The target was an N-acetyltransferase domain-containing protein from the Bacteroidota/Chlorobiota group.

Target sequence: MENNYKVTNNETNQRFEIAIENEIAYLEYRWYKGDLALMHTLVPTEFKRRGIASSLVKFALEYAKEKQLKIIVYCPFVGKYLKNHTEYSFLIDREYTG

Starting minibinder: QKPPIMNLREFERLDRMVEKDPAGVERFLAEQAARDPEAREALELKRRYLAAKRGEIPGYTKEAADEDDAELAQLRYNVLYRALQQ

In silico complex, binder last:
């Protein structure tokens, strides 16, 4: 079964967002020397465990892949996601150390 | 409570710490639970995760398990990272 959460790119606030009812889940990002730095993932408590955070992360990783960007991982959720989805590991900027 | 921002190397270090000594990390989280909501959430999420692995939660998918694993990692890492920052 396919999860069809609609992810939008809020470029003004630098967040990938999913609107659900009266709430917004998001993955906050920043630009760093052409890299997409993934900073913080927030899913409202009542909407956790529904694949929303994973959908936000997958969207961000596919966005980076399509745009031929590297990523910098500051968000622990993204870090663990990548351990479980190693097909995206090539996106990581291995030259960036912090 | 504002989540800490950690870089990839810090995440990998904490990930190895949890893998090397999960019982020690759990004891630390239990000590923090009275004053750290994320420590309480981590302990509760782990109990549900283990119940799911025992087959006690119908409809528990691999995708749900991966997401729970990532959320648990985030909660643990936030608590541990704050402790390192003092």
């Amino acid at each position: 079964m396919e999860n069809n959460y609609k992810v939008t790119n809020n470029e003004t606030n630098q967040r990938f967002e999913i609107a659900i009812e009266n709430e917004i889940a998001y993955l906050e990002y920043r630009w760093y020397k052409g890299d997409l730095a993934l900073m913080h993932t927030l899913v409202p408590t009542e909407f956790k465990r529904r694949g929303i955070a994973s959908s936000l992360v997958k969207f961000a990783l596919e966005y980076a892949k399509e745009k031929q960007l590297k990523i910098i991982v500051y968000c622990p959720f993204v870090g663990k996601y990548l351990k479980n989805h190693t097909e995206y590991s090539f996106l990581i900027d291995r030259e960036y150390t912090g | 409570q504002k989540p800490p921002i950690m870089n990839l190397r810090e995440f990998e270090r904490l990930d190895r710490m949890v893998e090397k000594d999960p019982a020690g990390v759990e004891r630390f989280l239990a000590e923090q639970a009275a004053r750290d909501p994320e420590a309480r959430e981590a302990l509760e999420l782990k109990r549900r995760y283990l119940a799911a692995k025992r087959g006690e939660i119908p409809g528990y998918t691999k995708e749900a398990a991966d997401e729970d694993d990532a959320e648990l990692a985030q909660l643990r890492y936030n608590v541990l990272y704050r402790a390192l920052q003092q």

All structures and outcomes here were computed rather than measured, and real binding may differ.

## Mutant 1: L8->Y/R9->E/L45->F

Compared with the starting design, the binder carrying L8->Y/R9->E/L45->F showed a predicted gain in affinity. Y8 kept a backbone hydrogen bond to target V73 and added packing against V73, G79 and I92, plausibly through its larger ring. F45 settled against target R49, which leucine had only grazed, while position 9 lost a faint contact with target T97. All three changes carried forward into the incumbent, the best design so far.

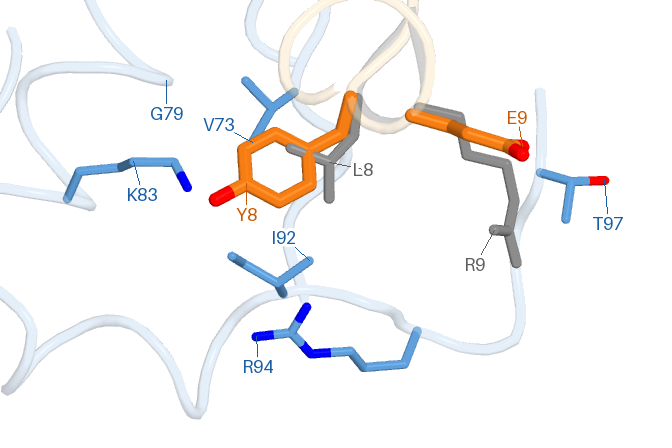
L8->Y/R9->E near target V73, G79, I92 and T97, with old side chains gray, new ones orange and target residues blue. Here and below, any dashes link polar atoms that lie close in one sampled model; the discussion ignores those that don't recur across predictions.

## Mutant 2: I5->L/Y8->L/R48->Y

The predicted effect of I5->L/Y8->L/R48->Y was a large decrease in binding. In the incumbent, I5 lay against target M39 and Y74, and R48 sat near the like-charged target R49. The mutant could not be placed reliably, so losing the Y8 ring was only one possible cause.

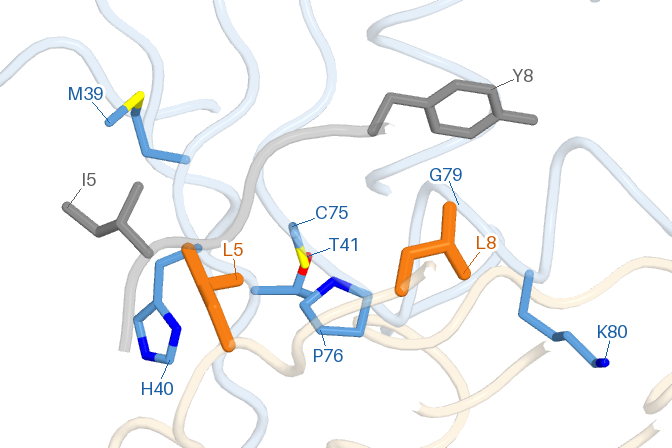
Y8->L/I5->L laid onto the incumbent's pose, near target M39, H40 and G79.

## Mutant 3: Y8->E/F11->H

For Y8->E/F11->H, the predicted outcome was a steep loss of affinity. Binder F11 had covered target P76, G79, K80 and K83, beside the patch under Y8. No dependable complex emerged, perhaps because more polar side chains suited this packing surface poorly.

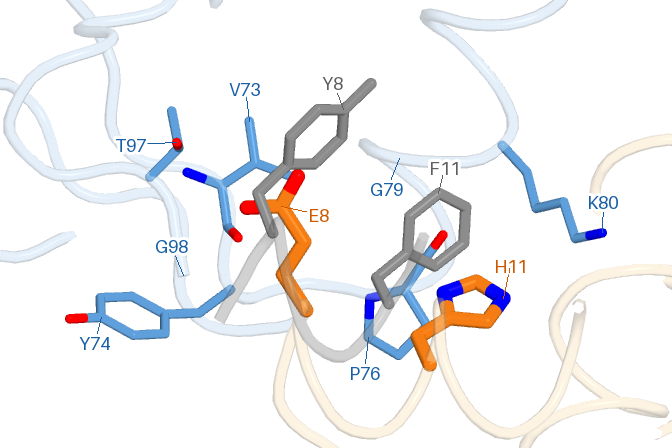
Y8->E/F11->H with target V73, P76, G79 and K80.

## Mutant 4: E67->L/Y77->F

The E67->L/Y77->F variant was predicted to bind far worse. In the binder's fourth helix, E67 had hydrogen-bonded to the backbone of target G51, and Y77 had rested on target P76. A leucine side chain cannot make that bond, a plausible cost, although the mutant's placement was uncertain.

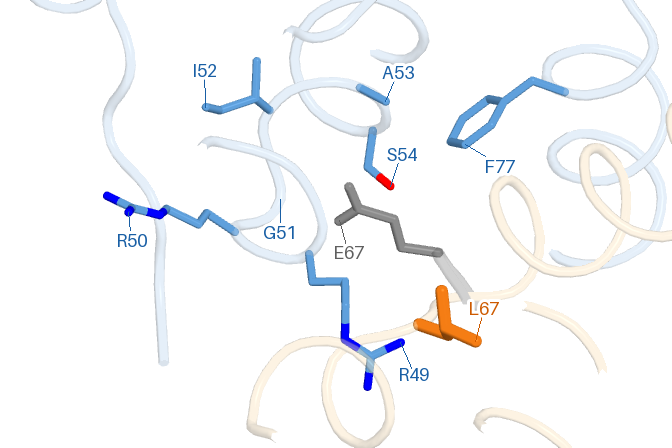
E67->L overlaid on the incumbent's pose, beside target G51, I52 and F77.

## Mutant 5: D69->P/E71->D

Against the incumbent, D69->P/E71->D showed a large drop in modelled affinity. Binder D69 had hydrogen-bonded to target N84, and E71 had formed a salt bridge with target K48. Proline may have distorted the helix and aspartate may have fallen short, but no trustworthy structure confirmed either idea.

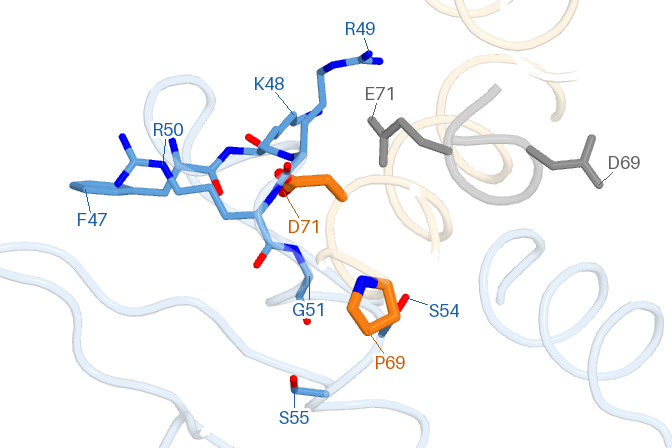
D69->P/E71->D laid onto the incumbent's pose, with target K48, R49 and G51.

## Mutant 6: Y8->N/D69->P/N78->S

Computed binding decreased sharply with Y8->N/D69->P/N78->S. Binder N78 had only brushed target P76, so the missing ring at position 8 and the helical proline were likelier culprits. The modelled complex was too uncertain to say more.

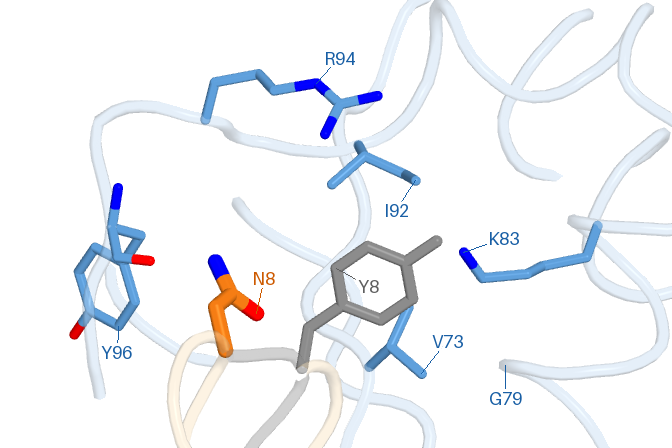
Y8->N overlaid on the incumbent's pose, near target V73, G79 and I92.

## Mutant 7: R48->H/D69->R

The prediction for R48->H/D69->R was a loss of affinity. Histidine should have eased repulsion from target R49, but arginine put a positive charge where binder D69 had touched target K80 and N84. That may have outweighed any relief, though the binder found no reliable position.

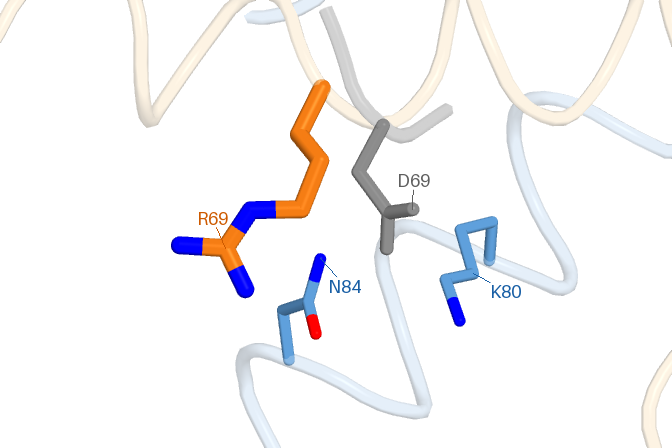
D69->R with target K80 and N84.

## Mutant 8: Y8->I/E71->V

With Y8->I/E71->V, the interface was expected to bind far worse. Valine could not reproduce E71's salt bridge to target K48, and isoleucine lacked the broad ring that had spanned target V73, G79 and I92. Either could have mattered, and the new geometry remained unresolved.

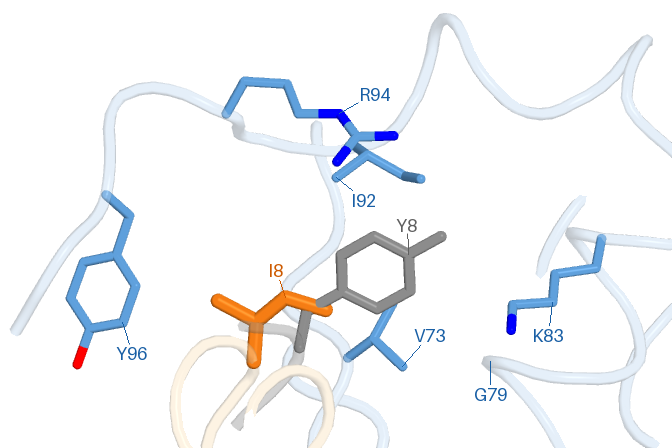
Y8->I beside target V73, G79 and I92.

## Mutant 9: N7->M/A70->F

Relative to the incumbent, the binder carrying N7->M/A70->F lost much of its predicted affinity. N7 had hydrogen-bonded to the backbone of target T97, and A70 had nestled against target F77 and K80. No convincing complex formed, possibly because methionine gave up that bond or phenylalanine was too bulky.

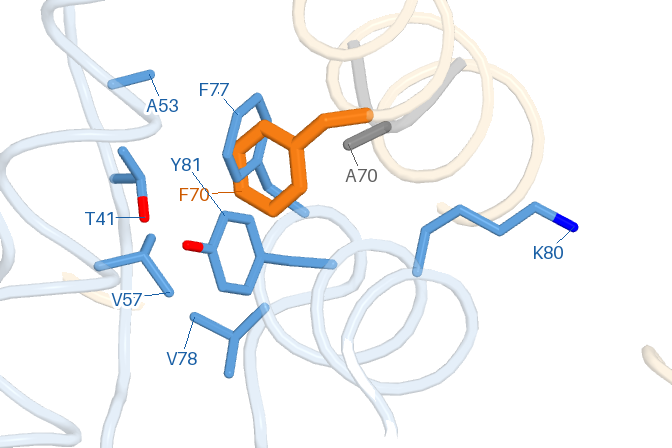
A70->F laid onto the incumbent's pose, among target F77, K80 and Y81.

## Mutant 10: Y8->M/F11->L/E41->Y

The computed effect of Y8->M/F11->L/E41->Y was a large decrease in binding. It removed both aromatic contacts around target G79, along with the charge that paired binder E41 with target K48. Hydrophobicity alone may not have replaced the rings, but with three changes and no reliable structure, that stayed a guess.

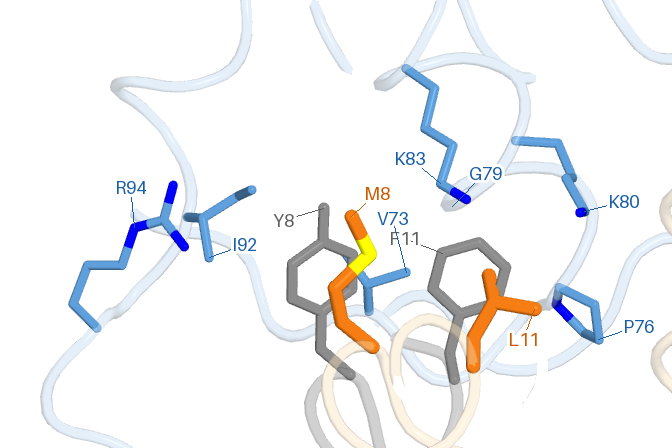
Y8->M/F11->L with target V73, P76, G79 and I92.

## Mutant 11: I5->L/Q74->N

For I5->L/Q74->N, the predicted outcome was a gain of affinity. L5 still packed against target M39 and Y74, while the shorter N74 kept target F77 and let go of P76. Nearby, binder K2 gained a salt bridge to target E28 and contact with H40, despite approaching the positive R30. A better-seated N-terminal loop may explain the gain, and both changes entered the incumbent.

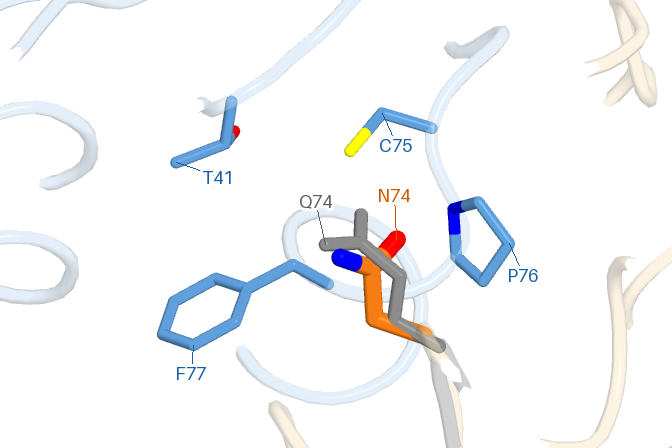
Q74->N beside target P76 and F77.

## Mutant 12: F45->N/A52->V

The F45->N/A52->V variant was modelled as binding far worse. N45 traded packing on target R49 for a hydrogen bond, and position 52 lost its glancing contact there. Binder K2 also left target E28 and H40. The new bond apparently did not repay these losses.

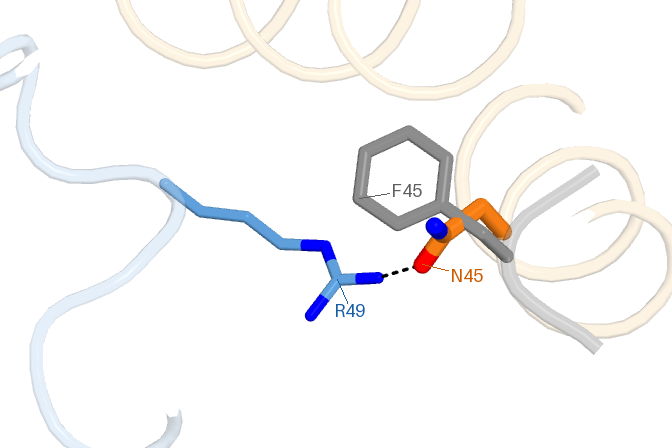
F45->N with target R49.

## Mutant 13: R48->Y/A65->R

Compared with the incumbent, R48->Y/A65->R showed higher predicted affinity. Y48 replaced a like-charge encounter with target R49 by packing and a hydrogen bond. That seemed the likelier explanation, since position 65 made no lasting contact before or after, but neither change was tested alone. Both were kept. Like I5->L, R48->Y had appeared in mutant 2, which cast further suspicion on Y8->L there.

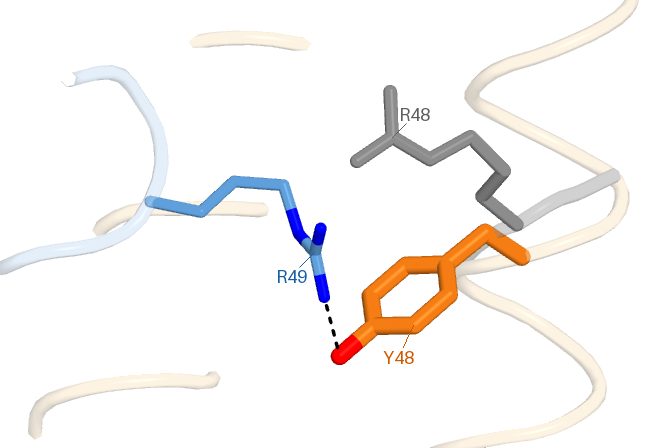
R48->Y with target R49.

## Mutant 14: D15->E/F45->L

Predicted binding increased with D15->E/F45->L. Binder D15 had formed a salt bridge with target K80, whereas E15 reached both K80 and K83, presumably through its extra length. The restored L45 still packed against target R49, so a ring seemed unnecessary there. Both changes joined the incumbent, even though binder E67 lost hydrogen bonds to the backbone of target I52, A53 and S54.

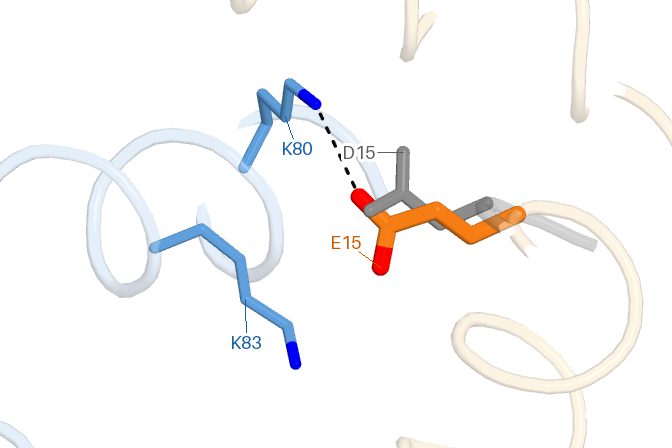
D15->E with target K80 and K83.

## Mutant 15: E15->L/A70->P

The prediction for E15->L/A70->P was a severe loss of affinity. Leucine removed the charge paired with target K80 and K83, and proline may have bent the helix where binder A70 met target F77. The mutant could not be positioned with confidence.

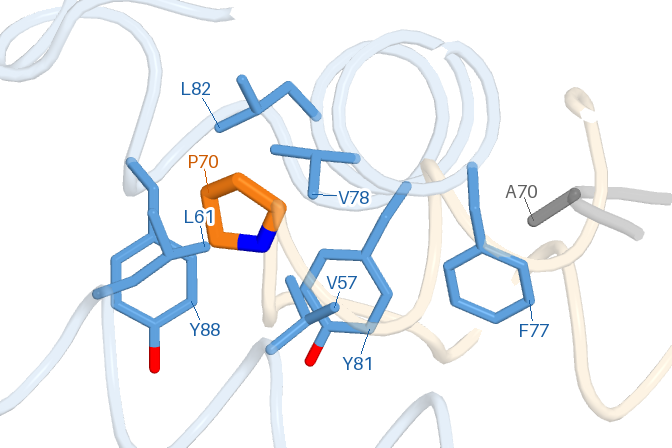
A70->P overlaid on the incumbent's pose, near target F77, V78 and Y81.

## Mutant 16: Y48->N/D66->A

With Y48->N/D66->A, the interface was predicted to bind much more weakly. Binder Y48 had leaned on target R49, and D66 on target N84 and H85. Smaller side chains probably thinned both contacts, although no dependable structure showed this.

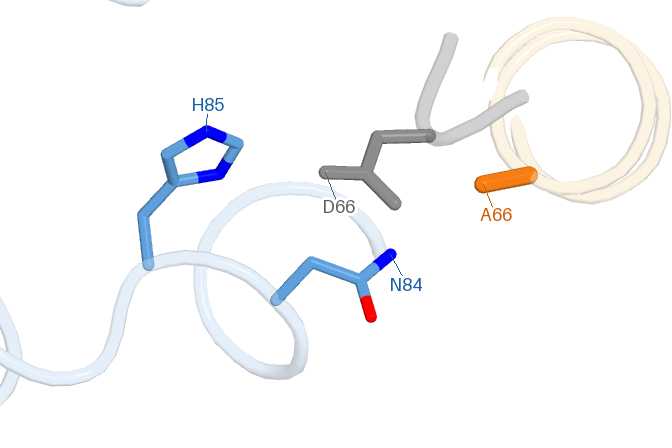
D66->A with target N84 and H85.

## Mutant 17: L5->I/Y8->L/A70->N

Next to the incumbent, L5->I/Y8->L/A70->N showed far lower computed affinity. Two changes restored starting residues, including the leucine that had lacked Y8's packing. The third put a larger, polar group where A70 fitted against target F77 and K80. With the binder's placement unclear, their effects could not be separated.

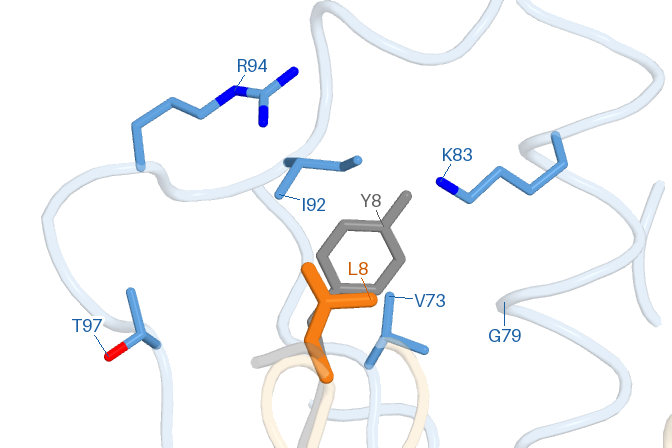
Y8->L near target V73, G79 and I92.

## Mutant 18: Y8->L/N74->E

The expected effect of Y8->L/N74->E was a large decrease in binding. L8 still touched target V73 and I92 but lost G79 and the backbone hydrogen bond to V73. Binder N7 lost its bond to target T97, and E12 its salt bridge to target K83. E74 kept the packing that N74 by then made on target P76 and F77, so the contacts pointed toward position 8 without clearing the new charge.

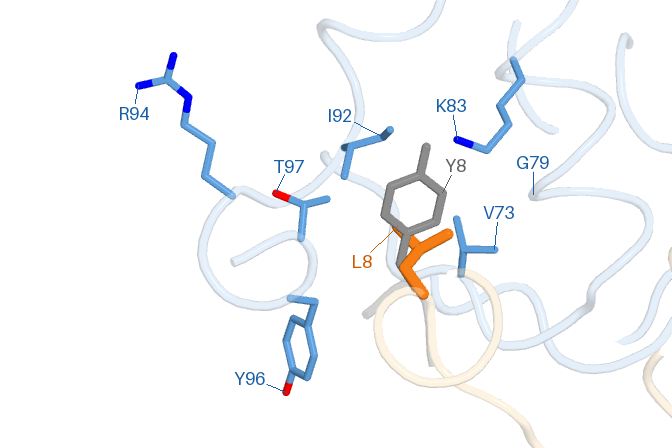
Y8->L with target V73, G79, I92 and T97.

## Mutant 19: P3->A/L5->F/E71->D

For P3->A/L5->F/E71->D, the predicted outcome was a heavy loss of affinity. Positions 3 and 5 both lost target H40, binder M6 lost its backbone hydrogen bond to target Y74, and K2 parted from target E28, suggesting a shifted loop. D71 stayed on target F77 but no longer reached K48. A new salt bridge between binder D69 and target K80 evidently did not compensate.

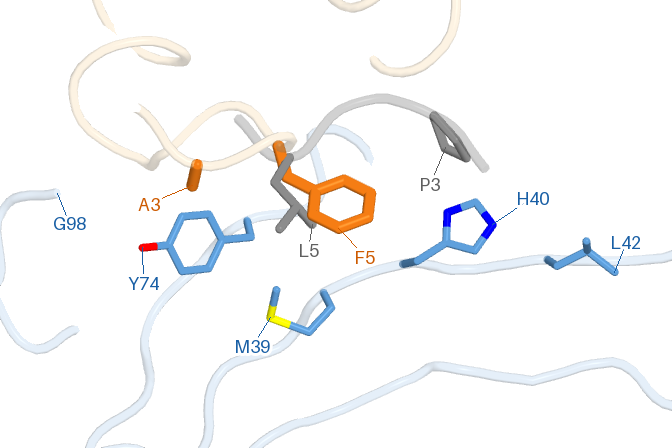
L5->F/P3->A with target M39, H40 and Y74.

## What the predictions favored

The best design overall was mutant 14, with a confidently modelled interface and far better predicted binding than the start. Its net changes were I5->L/L8->Y/R9->E/D15->E/R48->Y/A65->R/Q74->N.

Final sequence: QKPPLMNYEEFERLERMVEKDPAGVERFLAEQAARDPEAREALELKRYYLAAKRGEIPGYTKEARDEDDAELANLRYNVLYRALQQ

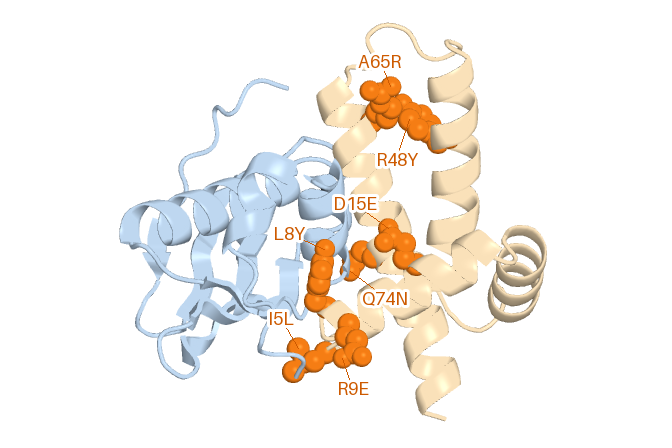
The whole final complex, with the target pale blue, the binder pale orange and side chains that differ from the start as orange spheres.

Because changes always came in groups, the preferences at single positions were inferences. The predictions favored an N-terminal loop with P3 and L5 against the target's M39, H40 and Y74 patch, and backbone hydrogen bonds from binder M6 and Y8 to target Y74 and V73. They also favored aromatic rings at 8 and 11; every mutant that replaced Y8 fared far worse.

Around the target's lysines, they favored acids with enough reach: binder E12 and E15 toward K80 and K83, and E41 and E71 toward K48. Target R49 was best served by leucine or phenylalanine at binder position 45 and tyrosine at 48, alongside a salt bridge from D68. In the fourth helix, the favored design kept E67 on the backbone of target G51, with a small A70 and a compact N74 against target F77.

The predictions argued against proline within that helix, bulk at 70, shortened or uncharged replacements for the bridging glutamates, and positive side chains facing target R49 or K80.